Antibody variants against immunity protein Imm1

The target is immunity protein Imm1, from Pseudomonadota.

Target sequence: MSDVIFVVETEERALTVYPGEAEAVAYCEGLDVEAAVWLFWASDGSPLQPEFTIPNTRGGFIVGNGTYHLVPAAPDHHAPLSEALDEILRLEPNPFFGSLGDIRTHLRRDAG

Starting antibody Fv: VH: QVQLQESGPGLVKPSETLSLTCTVSGFSVSLANWHWVRQAPGKGLEWLGVIILRVLTKYNTPFTSRLTISVDTSKNQFSLKLSSVTAADTAVYYCARVESRALDHWGQGTLVTVSS VL: EIVLTQSPDFQSVTPKEKVTITCRASQSVSNYLHWYQQKPDQSPKLLIKHVSTLESGIPSRFSGSGSGTDFTLTINSLEAEDAATYYCQQSIVLPYTFGQGTKLEIK

Modelled complex:
């Protein structure tokens, strides 16, 4: 529960909250990661980035998702979630947070 | 009616920084991801980079050390800076919006000439 | 990066004729392939997104087809105002890339 992953779909600007990395990675396919469709943050709002162990493939007629896991983002990769919240248009239903306001409050507690 | 308009100096000296602003009308700069594309005279289109959610920038590989894209929400604008320019950077520069991974709105373009 | 190669580079065409422009990708782009029209001294204009979906306001004489690595833009009855340069573009991965362009001229 305390290890949730925040994920934003960057065009719809929709925030989803996953129970953990395994769920986030399973729903956020590696090919879309390379198109910058998904941004990731840890439960404290610190940025995460993908690290591929098996790269995506783009053959003649076949594309295949690679395998990746989430690591702390490089310092200039993207900003903490608290800075992106004003750009987010909706929170997908989830068992952890009822509103974007609840997430903002949660991030303030972790910043302290 | 979404409108994009590039502005900035039309002439830049070699080794200096090219700086352009895209003014967005009829749409909030905070609600989309913003791209820069350029076109050298008589040549094709070259994607330069994107800024996403004000928090992530991605640049085309040749430009990673020279390009900065930023957003000013108070002016409803986003900007391009390209440092250390040469004659090869002479081009028409376009700002553009993406929707469903396609570039659906483009500015009119502004010619920037790099000359001593 | 994914290279897009268009064919032909030039085509001189008569009004009312059918025109076909092809785009070949160096890697599969799935359905993330789009077409743009650029008239002289104008910015590019989105014609077709995701292979075959016409953008709002684009005449029905334009159509797109293909999948994977091979794509086609078709103009079924060319009008004089269709004289322009046409570009394909992929968005499966960053950086986005464009084809080199196909220039259509009216005879």
């Amino acid at each position: 529960m305390s290890d949730v992953i925040f994920v934003v779909e960057t065009e719809e600007r929709a925030l989803t909250v996953y129970p953990g990395e395994a769920e986030a990675v399973a729903y956020c396919e590696g090919l879309d990661v390379e198109a910058a469709v998904w941004l990731f943050w840890a439960s404290d709002g610190s940025p995460l980035q993908p690290e591929f162990t098996i790269p995506n493939t783009r053959g003649g007629f076949i594309v295949g998702n690679g395998t990746y896991h989430l690591v702390p983002a490089a310092p200039d990769h993207h900003a903490p979630l608290s800075e992106a919240l004003d750009e987010i248009l909706r929170l997908e239903p989830n068992p952890f947070f009822g509103s974007l306001g609840d997430i903002r409050t949660h991030l303030r507690r972790d910043a302290g | 009616q979404v409108q994009l308009q590039e502005s900035g100096p039309g002439l830049v000296k070699p080794s200096e920084t090219l700086s352009l602003t895209c003014t967005v009308s009829g749409f909030s700069v905070s609600l989309a991801n913003w791209h820069w594309v350029r076109q050298a005279p008589g040549k094709g289109l070259e994607w330069l980079g994107v800024i996403i959610l004000r928090v992530l920038t991605k640049y085309n590989t040749p430009f990673t050390s020279r390009l900065t894209i930023s957003v000013d929400t108070s002016k409803n604008q986003f900007s391009l800076k390209l440092s250390s320019v040469t004659a090869a950077d002479t081009a028409v520069y376009y700002c553009a919006r993406v929707e469903s991974r396609a570039l659906d709105h483009w500015g009119q373009g502004t010619l920037v000439t790099v000359s001593s | 990066e994914i290279v897009l190669t268009q064919s032909p580079d030039f085509q001189s065409v008569t009004p009312k004729e059918k025109v076909t422009i092809t785009c070949r990708a160096s890697q599969s782009v799935s359905n993330y392939l789009h077409w743009y029209q650029q008239k002289p001294d104008q910015s590019p204009k989105l014609l077709i997104k995701h292979v075959s979906t016409l953008e709002s306001g684009i005449p029905s004489r334009f159509s797109g087809s293909g999948s994977g690595t091979d794509f086609t833009l078709t103009i079924n009855s060319l009008e004089a105002e269709d004289a322009a340069t046409y570009y394909c573009q992929q968005s499966i991965v960053l950086p986005y890339t464009f084809g080199q362009g196909t220039k259509l001229e009216i005879k």

Every structure and outcome here is a computed prediction, and none has been confirmed by experiment.

1. We begin with two changes together, H:A32V in CDR-H1 and H:L56K in CDR-H2. (H: and L: mark the heavy and light chains, each numbered sequentially, and target residues have no prefix.) The starting antibody has no reliable placement on Imm1, so we cannot say what either old residue touches. If both changes are made, binding is predicted to be poorer. The variant cannot be placed either, and we cannot separate the two effects. The starting antibody remains the current lead.

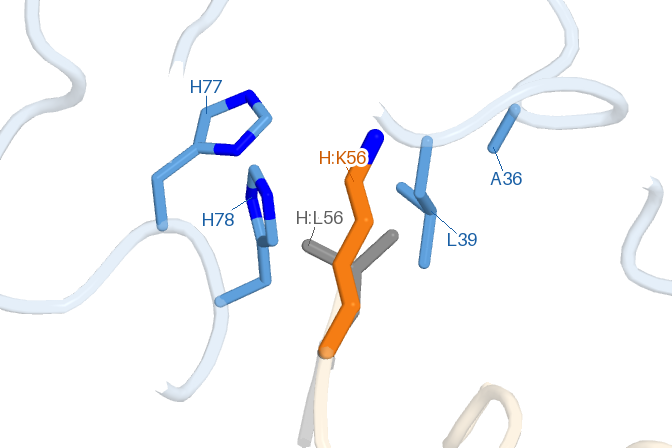
The H:L56K change, with the old side chain gray, the new one orange, and target residues Ala36, Leu39, His77 and His78 blue. These views use one predicted model apiece and draw its polar contacts as dashes; the text follows the consensus of the predictions, so the two can differ.

2. Next, L:S28E puts an acidic side chain into CDR-L1, replacing a serine whose partners are likewise unknown. In the prediction, this change seems to hurt. The position of the antibody is still uncertain, so there are no contacts to explain why, and we keep the serine.

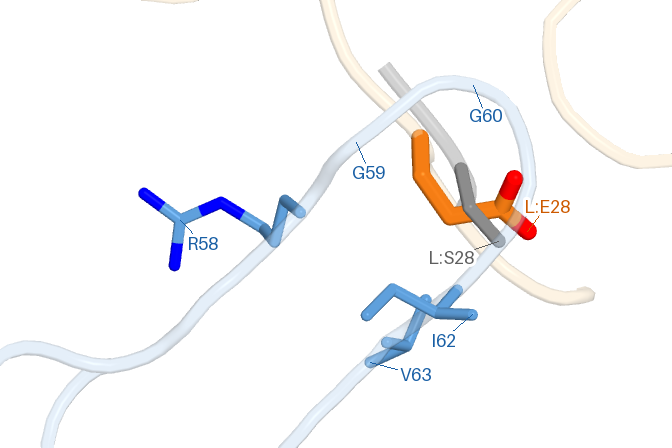
L:S28E beside target residues Arg58, Gly59, Gly60, Ile62 and Val63.

3. One residue earlier, L:Q27T swaps a long polar side chain, again with no assignable contacts, for a short branched one. Judged against the current lead, this variant's predicted hold on the target is looser. It settles into no clear binding mode, which leaves the cause open.

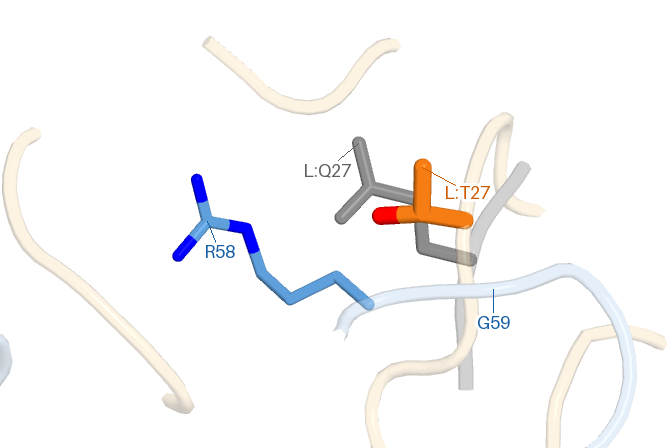
L:Q27T with target residues Arg58 and Gly59.

4. In CDR-L3, L:I92F exchanges an isoleucine, whose contacts we cannot yet assign, for a larger aromatic residue. The expected affinity of this variant is lower than the current lead's. The ring may be too bulky, but without a dependable structure that is only a guess.

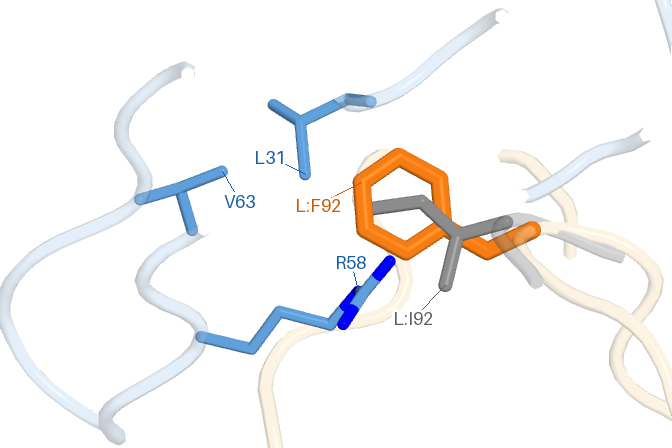
L:I92F near target residues Leu31, Arg58 and Val63.

5. In CDR-H3, H:S100K replaces a small serine, also without known partners, with a long, positively charged lysine. With this change included, the antibody is predicted to outbind the current lead. It now takes a definite position on Imm1, with the backbone of H:Lys100 hydrogen bonding to Glu11. A backbone bond does not itself require lysine, so the benefit may come from positive charge near the acidic Glu11 and Glu12. This design becomes the current lead.

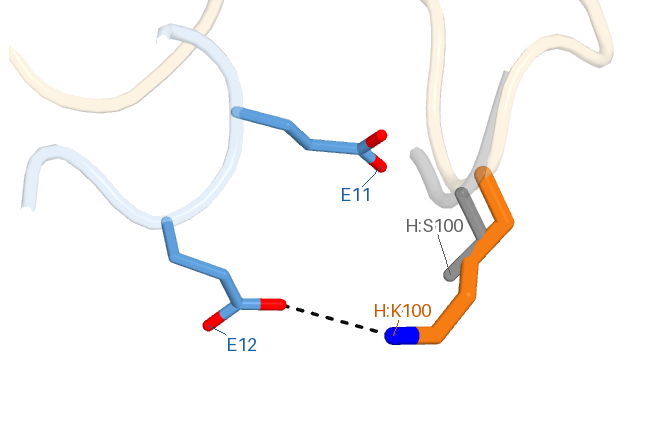
H:S100K next to target residues Glu11 and Glu12.

6. We return to L:Ile92, which we can now see resting against Arg58, and make L:I92H. With histidine here, modelled binding is poorer, and the antibody's placement becomes uncertain again. Both phenylalanine and histidine have fallen short of isoleucine, suggesting that a rigid ring fits badly beside this target loop. The lead is unchanged.

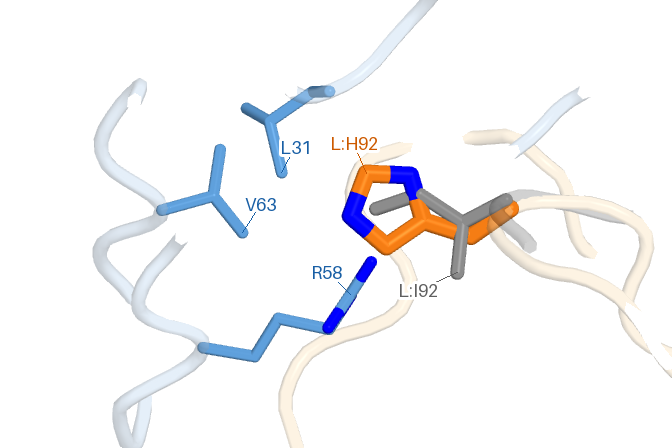
L:I92H, laid onto the earlier design's pose, with target residues Leu31, Arg58 and Val63.

7. The change H:K100Y puts an aromatic ring in place of the lysine whose backbone bonds to Glu11. This seems to hurt predicted binding badly. No trustworthy arrangement of the complex remains. Lysine outperforms both a small neutral residue and a large one, which fits a preference for positive charge, though tyrosine may also crowd the site. We keep H:Lys100.

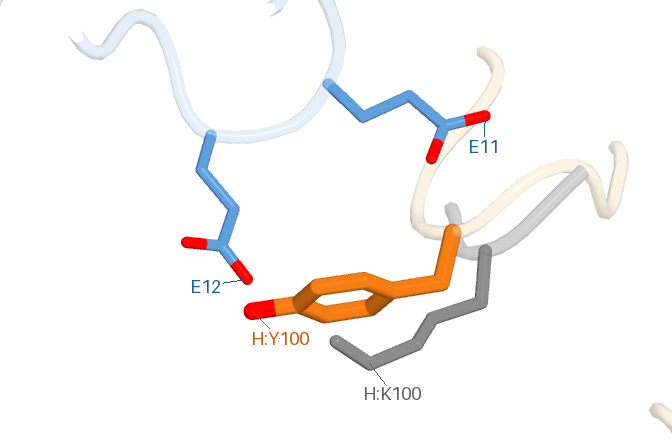
H:K100Y with target residues Glu11 and Glu12.

8. In CDR-H2, H:L53I alters a leucine that nestles against Val8, Thr10, Arg13 and Glu87. Compared with the current lead, the variant's computed grip is far looser, and the antibody can no longer be positioned reliably. Leucine and isoleucine are isomers of similar hydrophobicity, so shape is the likely issue. Branching closer to the backbone may spoil the fit against this patch. Leucine stays.

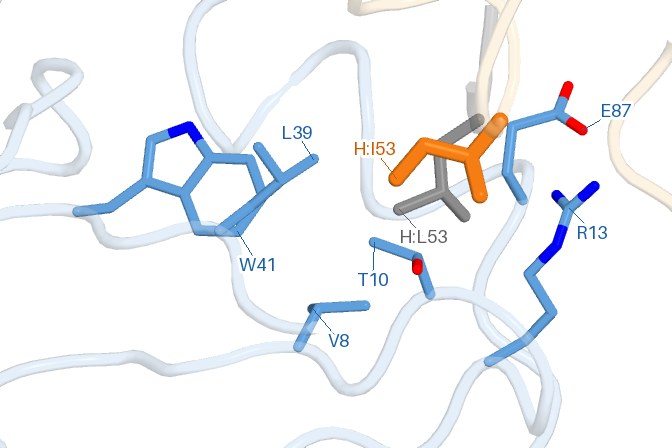
H:L53I among target residues Val8, Thr10, Arg13, Leu39, Trp41 and Glu87.

9. Now H:A32D introduces an acid into CDR-H1, where the alanine's backbone hydrogen bonds to Arg13. Predicted affinity is far lower than for the current lead. An aspartate could in principle pair with arginine, yet no well-defined complex emerges. There may be too little room for a larger, charged group while the backbone reaches Arg13. The earlier valine result is compatible with that, although it came with a second change.

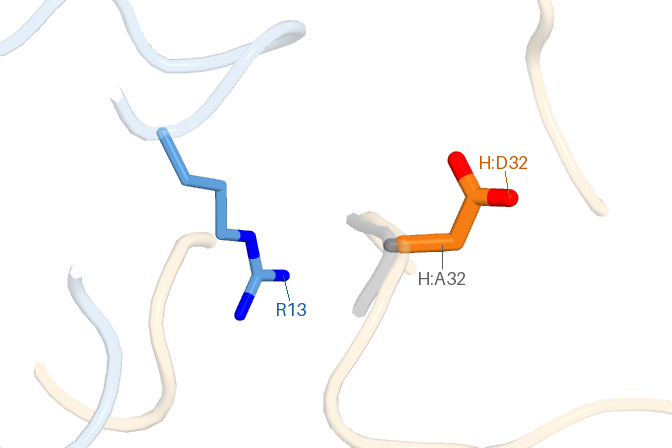
H:A32D beside target residue Arg13.

10. This design combines H:K58Q in CDR-H2 with L:L94R in CDR-L3. H:Lys58 only grazes His77, whereas L:Leu94 lies against Ala35 and shares a backbone-to-backbone hydrogen bond with Glu34. As long as the pair is included, the antibody is expected to underperform the current lead. Its placement is uncertain. Putting a charge where leucine meets a small nonpolar residue is a plausible cause, but neither change is tested alone, and neither is kept.

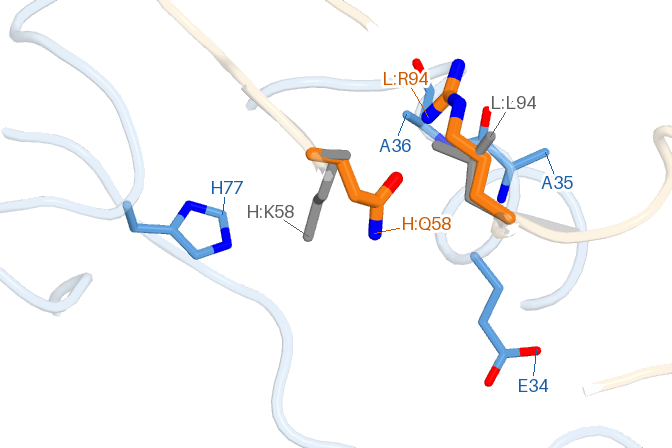
L:L94R and H:K58Q, laid onto the earlier design's pose, with target residues Glu34, Ala35, Ala36 and His77.

11. Back in CDR-H1, H:S30R replaces a serine that hydrogen bonds to Glu87. If we make this change, predicted binding is comparable. H:Arg30 forms a salt bridge with Glu87, bonds to the backbone of Asp86, and reaches Arg13 through its own backbone. Elsewhere, L:Val93 loses contact with Arg58. The gains and the loss may cancel, or the new polar bonds may offer little over bonds to water. The lead keeps its serine.

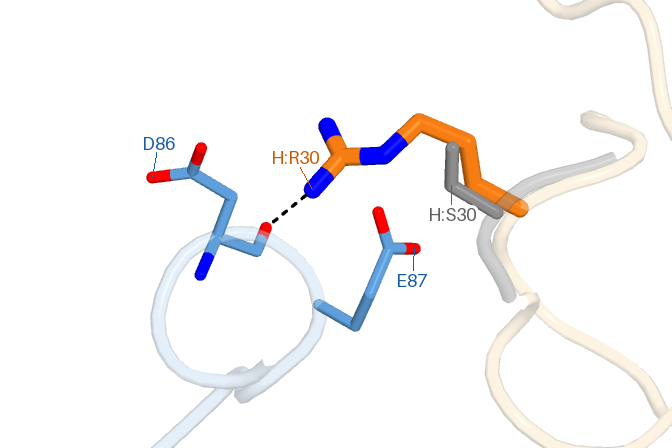
H:S30R with target residues Asp86 and Glu87.

12. In CDR-L3, L:V93Y enlarges a valine that sits against Glu34 and Arg58. This change appears to weaken modelled binding. The variant has no dependable placement, so its contacts are unknown. A compact side chain probably fits between these target residues more easily than tyrosine does, and we keep the valine.

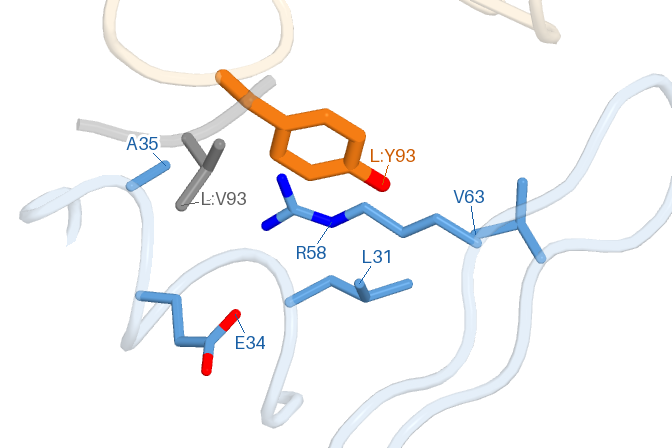
L:V93Y among target residues Leu31, Glu34, Ala35, Arg58 and Val63.

13. Here H:L31E in CDR-H1 comes together with L:I92G in CDR-L3. H:Leu31 touches Leu89 and bonds through its backbone to Arg13, while L:Ile92 leans on Arg58. Judged against the current lead, the variant's predicted hold is firmer. H:Glu31 keeps the Arg13 bond but gives up Leu89, and L:Gly92 just brushes Leu31, Ala35 and Arg58. The backbone bond between L:Ser28 and Gly59 disappears, as does the contact of L:Thr69 with Gly60. Removing bulk may let the light chain settle differently, though this design alone cannot assign the credit. Both changes enter the new lead.

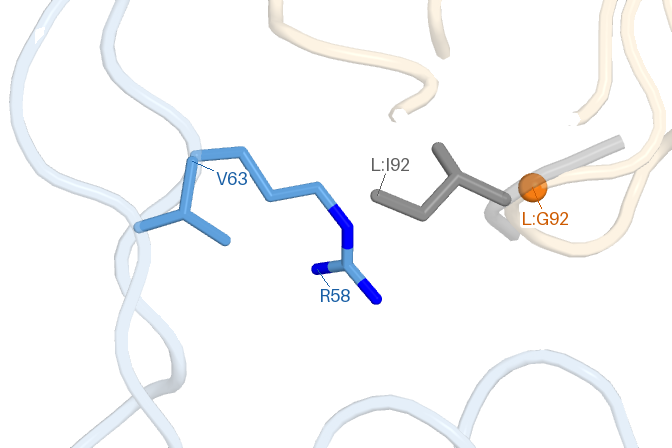
L:I92G with target residues Arg58 and Val63.

14. The change H:E31L restores leucine where the glutamate's backbone bonds to Arg13, leaving L:Gly92 in place. Computed affinity is similar to the current lead's. The leucine regains Leu89 but lacks the Arg13 bond. Since either residue serves here, the previous gain most likely belongs to L:I92G. That fits the series at L:92, where glycine beats isoleucine and isoleucine beats both rings. The lead retains H:Glu31.

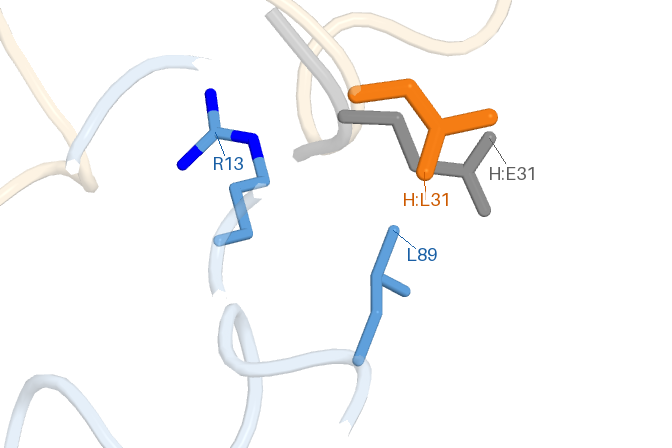
H:E31L near target residues Arg13 and Leu89.

15. In CDR-H2, H:L56Y replaces a leucine lying against Leu39, His77 and His78. With tyrosine included, the antibody is predicted to outbind the current lead by a wide margin. H:Tyr56 keeps those partners and also reaches Ala36. Its broad ring probably covers this surface of aliphatic groups and histidine rings more fully. Lysine would be expected to suit it less well, although our first design did not isolate that change. We carry H:L56Y forward.

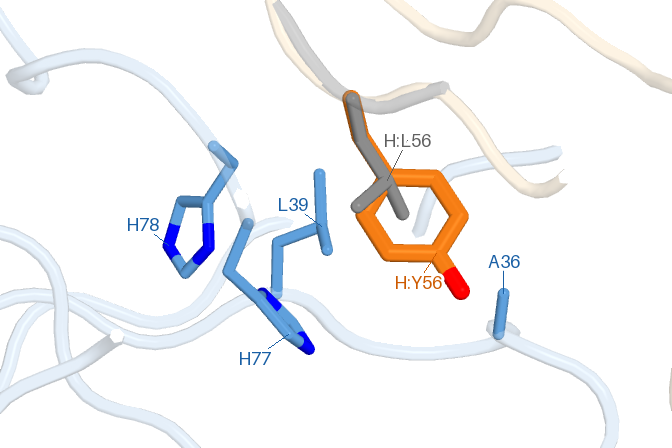
H:L56Y with target residues Ala36, Leu39, His77 and His78.

16. With H:S30K we revisit the CDR-H1 serine, which in this lead bonds through its backbone to Arg13. The change seems to do essentially nothing to predicted binding. H:Lys30 preserves that bond and lies against Glu87, while H:Arg54 loses its hydrogen bond to the backbone of Glu83. As with arginine here, a local gain may be offset elsewhere. Serine stays.

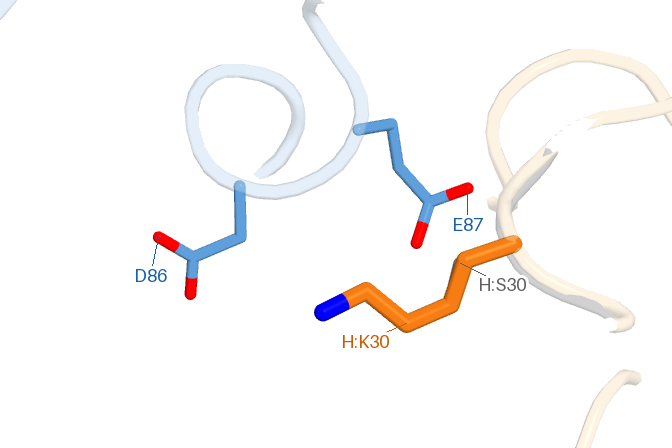
H:S30K beside target residues Asp86 and Glu87.

17. In CDR-L1, L:S30G removes a side chain from a residue that only skims Val63. Against the current lead, the modelled hold is neither firmer nor looser. The glycine makes no consistent contact with Imm1, and a backbone hydrogen bond from H:Arg101 to Glu11 appears elsewhere. The serine apparently contributes little, and the lead is unchanged.

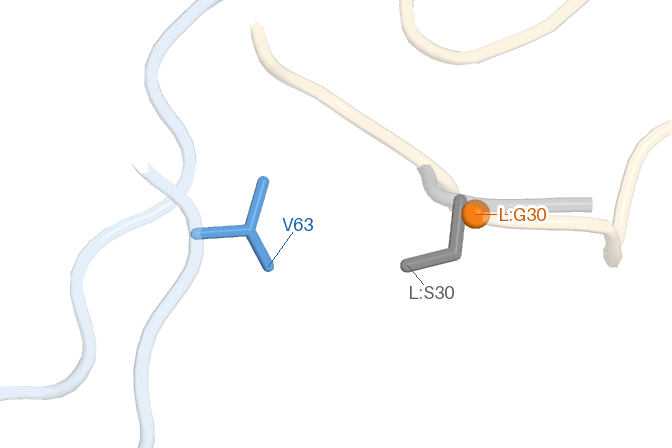
L:S30G with target residue Val63.

18. In CDR-L3, L:S91G trims a serine that makes glancing contact with Ala35. Expected affinity is about level with the current lead's. Glycine touches Ala35 just as lightly, while H:Arg101 gains a salt bridge with Glu11 and a contact with Ala35. The contacts do not explain why these additions bring no benefit, and the change is not carried forward.

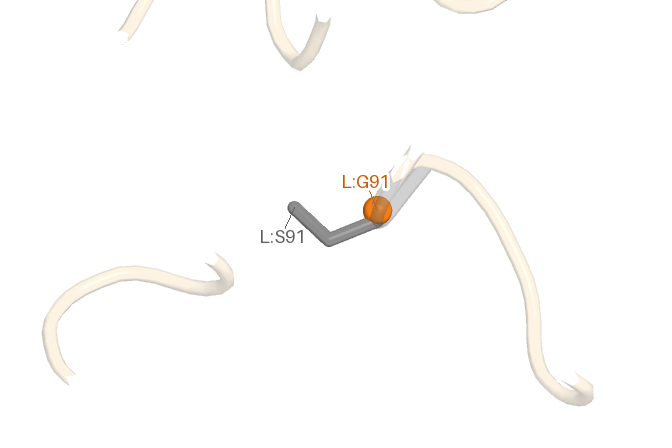
A close-up of L:S91G, with no target residue near enough to be drawn.

The best design overall is design 15, which carries H:L31E, H:L56Y, H:S100K and L:I92G and is predicted to bind far better than the starting antibody.

Its sequence: VH: QVQLQESGPGLVKPSETLSLTCTVSGFSVSEANWHWVRQAPGKGLEWLGVIILRVYTKYNTPFTSRLTISVDTSKNQFSLKLSSVTAADTAVYYCARVEKRALDHWGQGTLVTVSS VL: EIVLTQSPDFQSVTPKEKVTITCRASQSVSNYLHWYQQKPDQSPKLLIKHVSTLESGIPSRFSGSGSGTDFTLTINSLEAEDAATYYCQQSGVLPYTFGQGTKLEIK

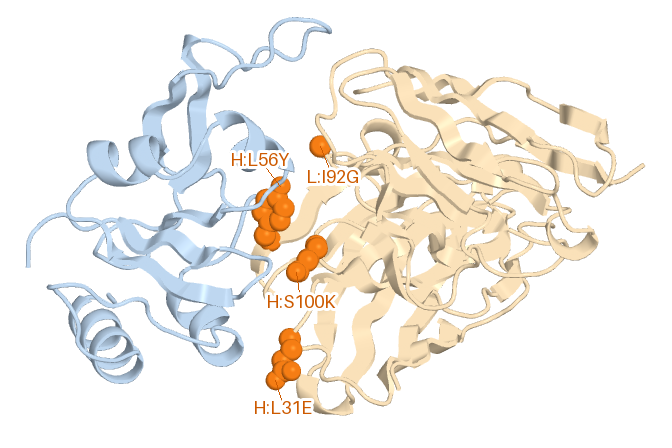
The whole final complex, with Imm1 pale blue, the antibody pale orange, and side chains that differ from the start as orange spheres.

So what does Imm1 want from a binder? The predictions favor an interface built around CDR-H2. H:Ile52 rests on Thr10, and H:Leu53 fits against Val8, Thr10, Arg13 and Glu87. H:Arg54 forms a salt bridge with Glu87 and bonds to the backbone of Glu83. H:Val55 pairs its backbone with that of Ala79 and touches Glu83 and Ala84, while H:Tyr56 covers Ala36, Leu39, His77 and His78. The clearest tested preferences here are leucine at H:53 and tyrosine at H:56.

Nearby, Arg13 hydrogen bonds to the backbones of H:Ser30 and H:Ala32 and to H:Asn33, which also bonds to Thr10. The predictions favor a small residue at H:32, while H:30 and H:31 tolerate the alternatives tried. In CDR-H3, H:Arg101 pairs with Asp32, and lysine is preferred at H:100, perhaps for its charge, since it is not among the firm contacts of the final complex.

On the light chain, the predictions favor glycine at L:92 followed by aliphatic residues. L:Val93 meets Glu34 and Arg58, and L:Leu94 covers Ala35 and Ala36 while pairing its backbone with that of Glu34. L:Ser28 makes a similar backbone pairing with Arg58.

The predictions argue most strongly against isoleucine at H:53, aspartate at H:32 and tyrosine at H:100. They also disfavor rings at L:92 and L:93 and, without a structural explanation, threonine at L:27 and glutamate at L:28.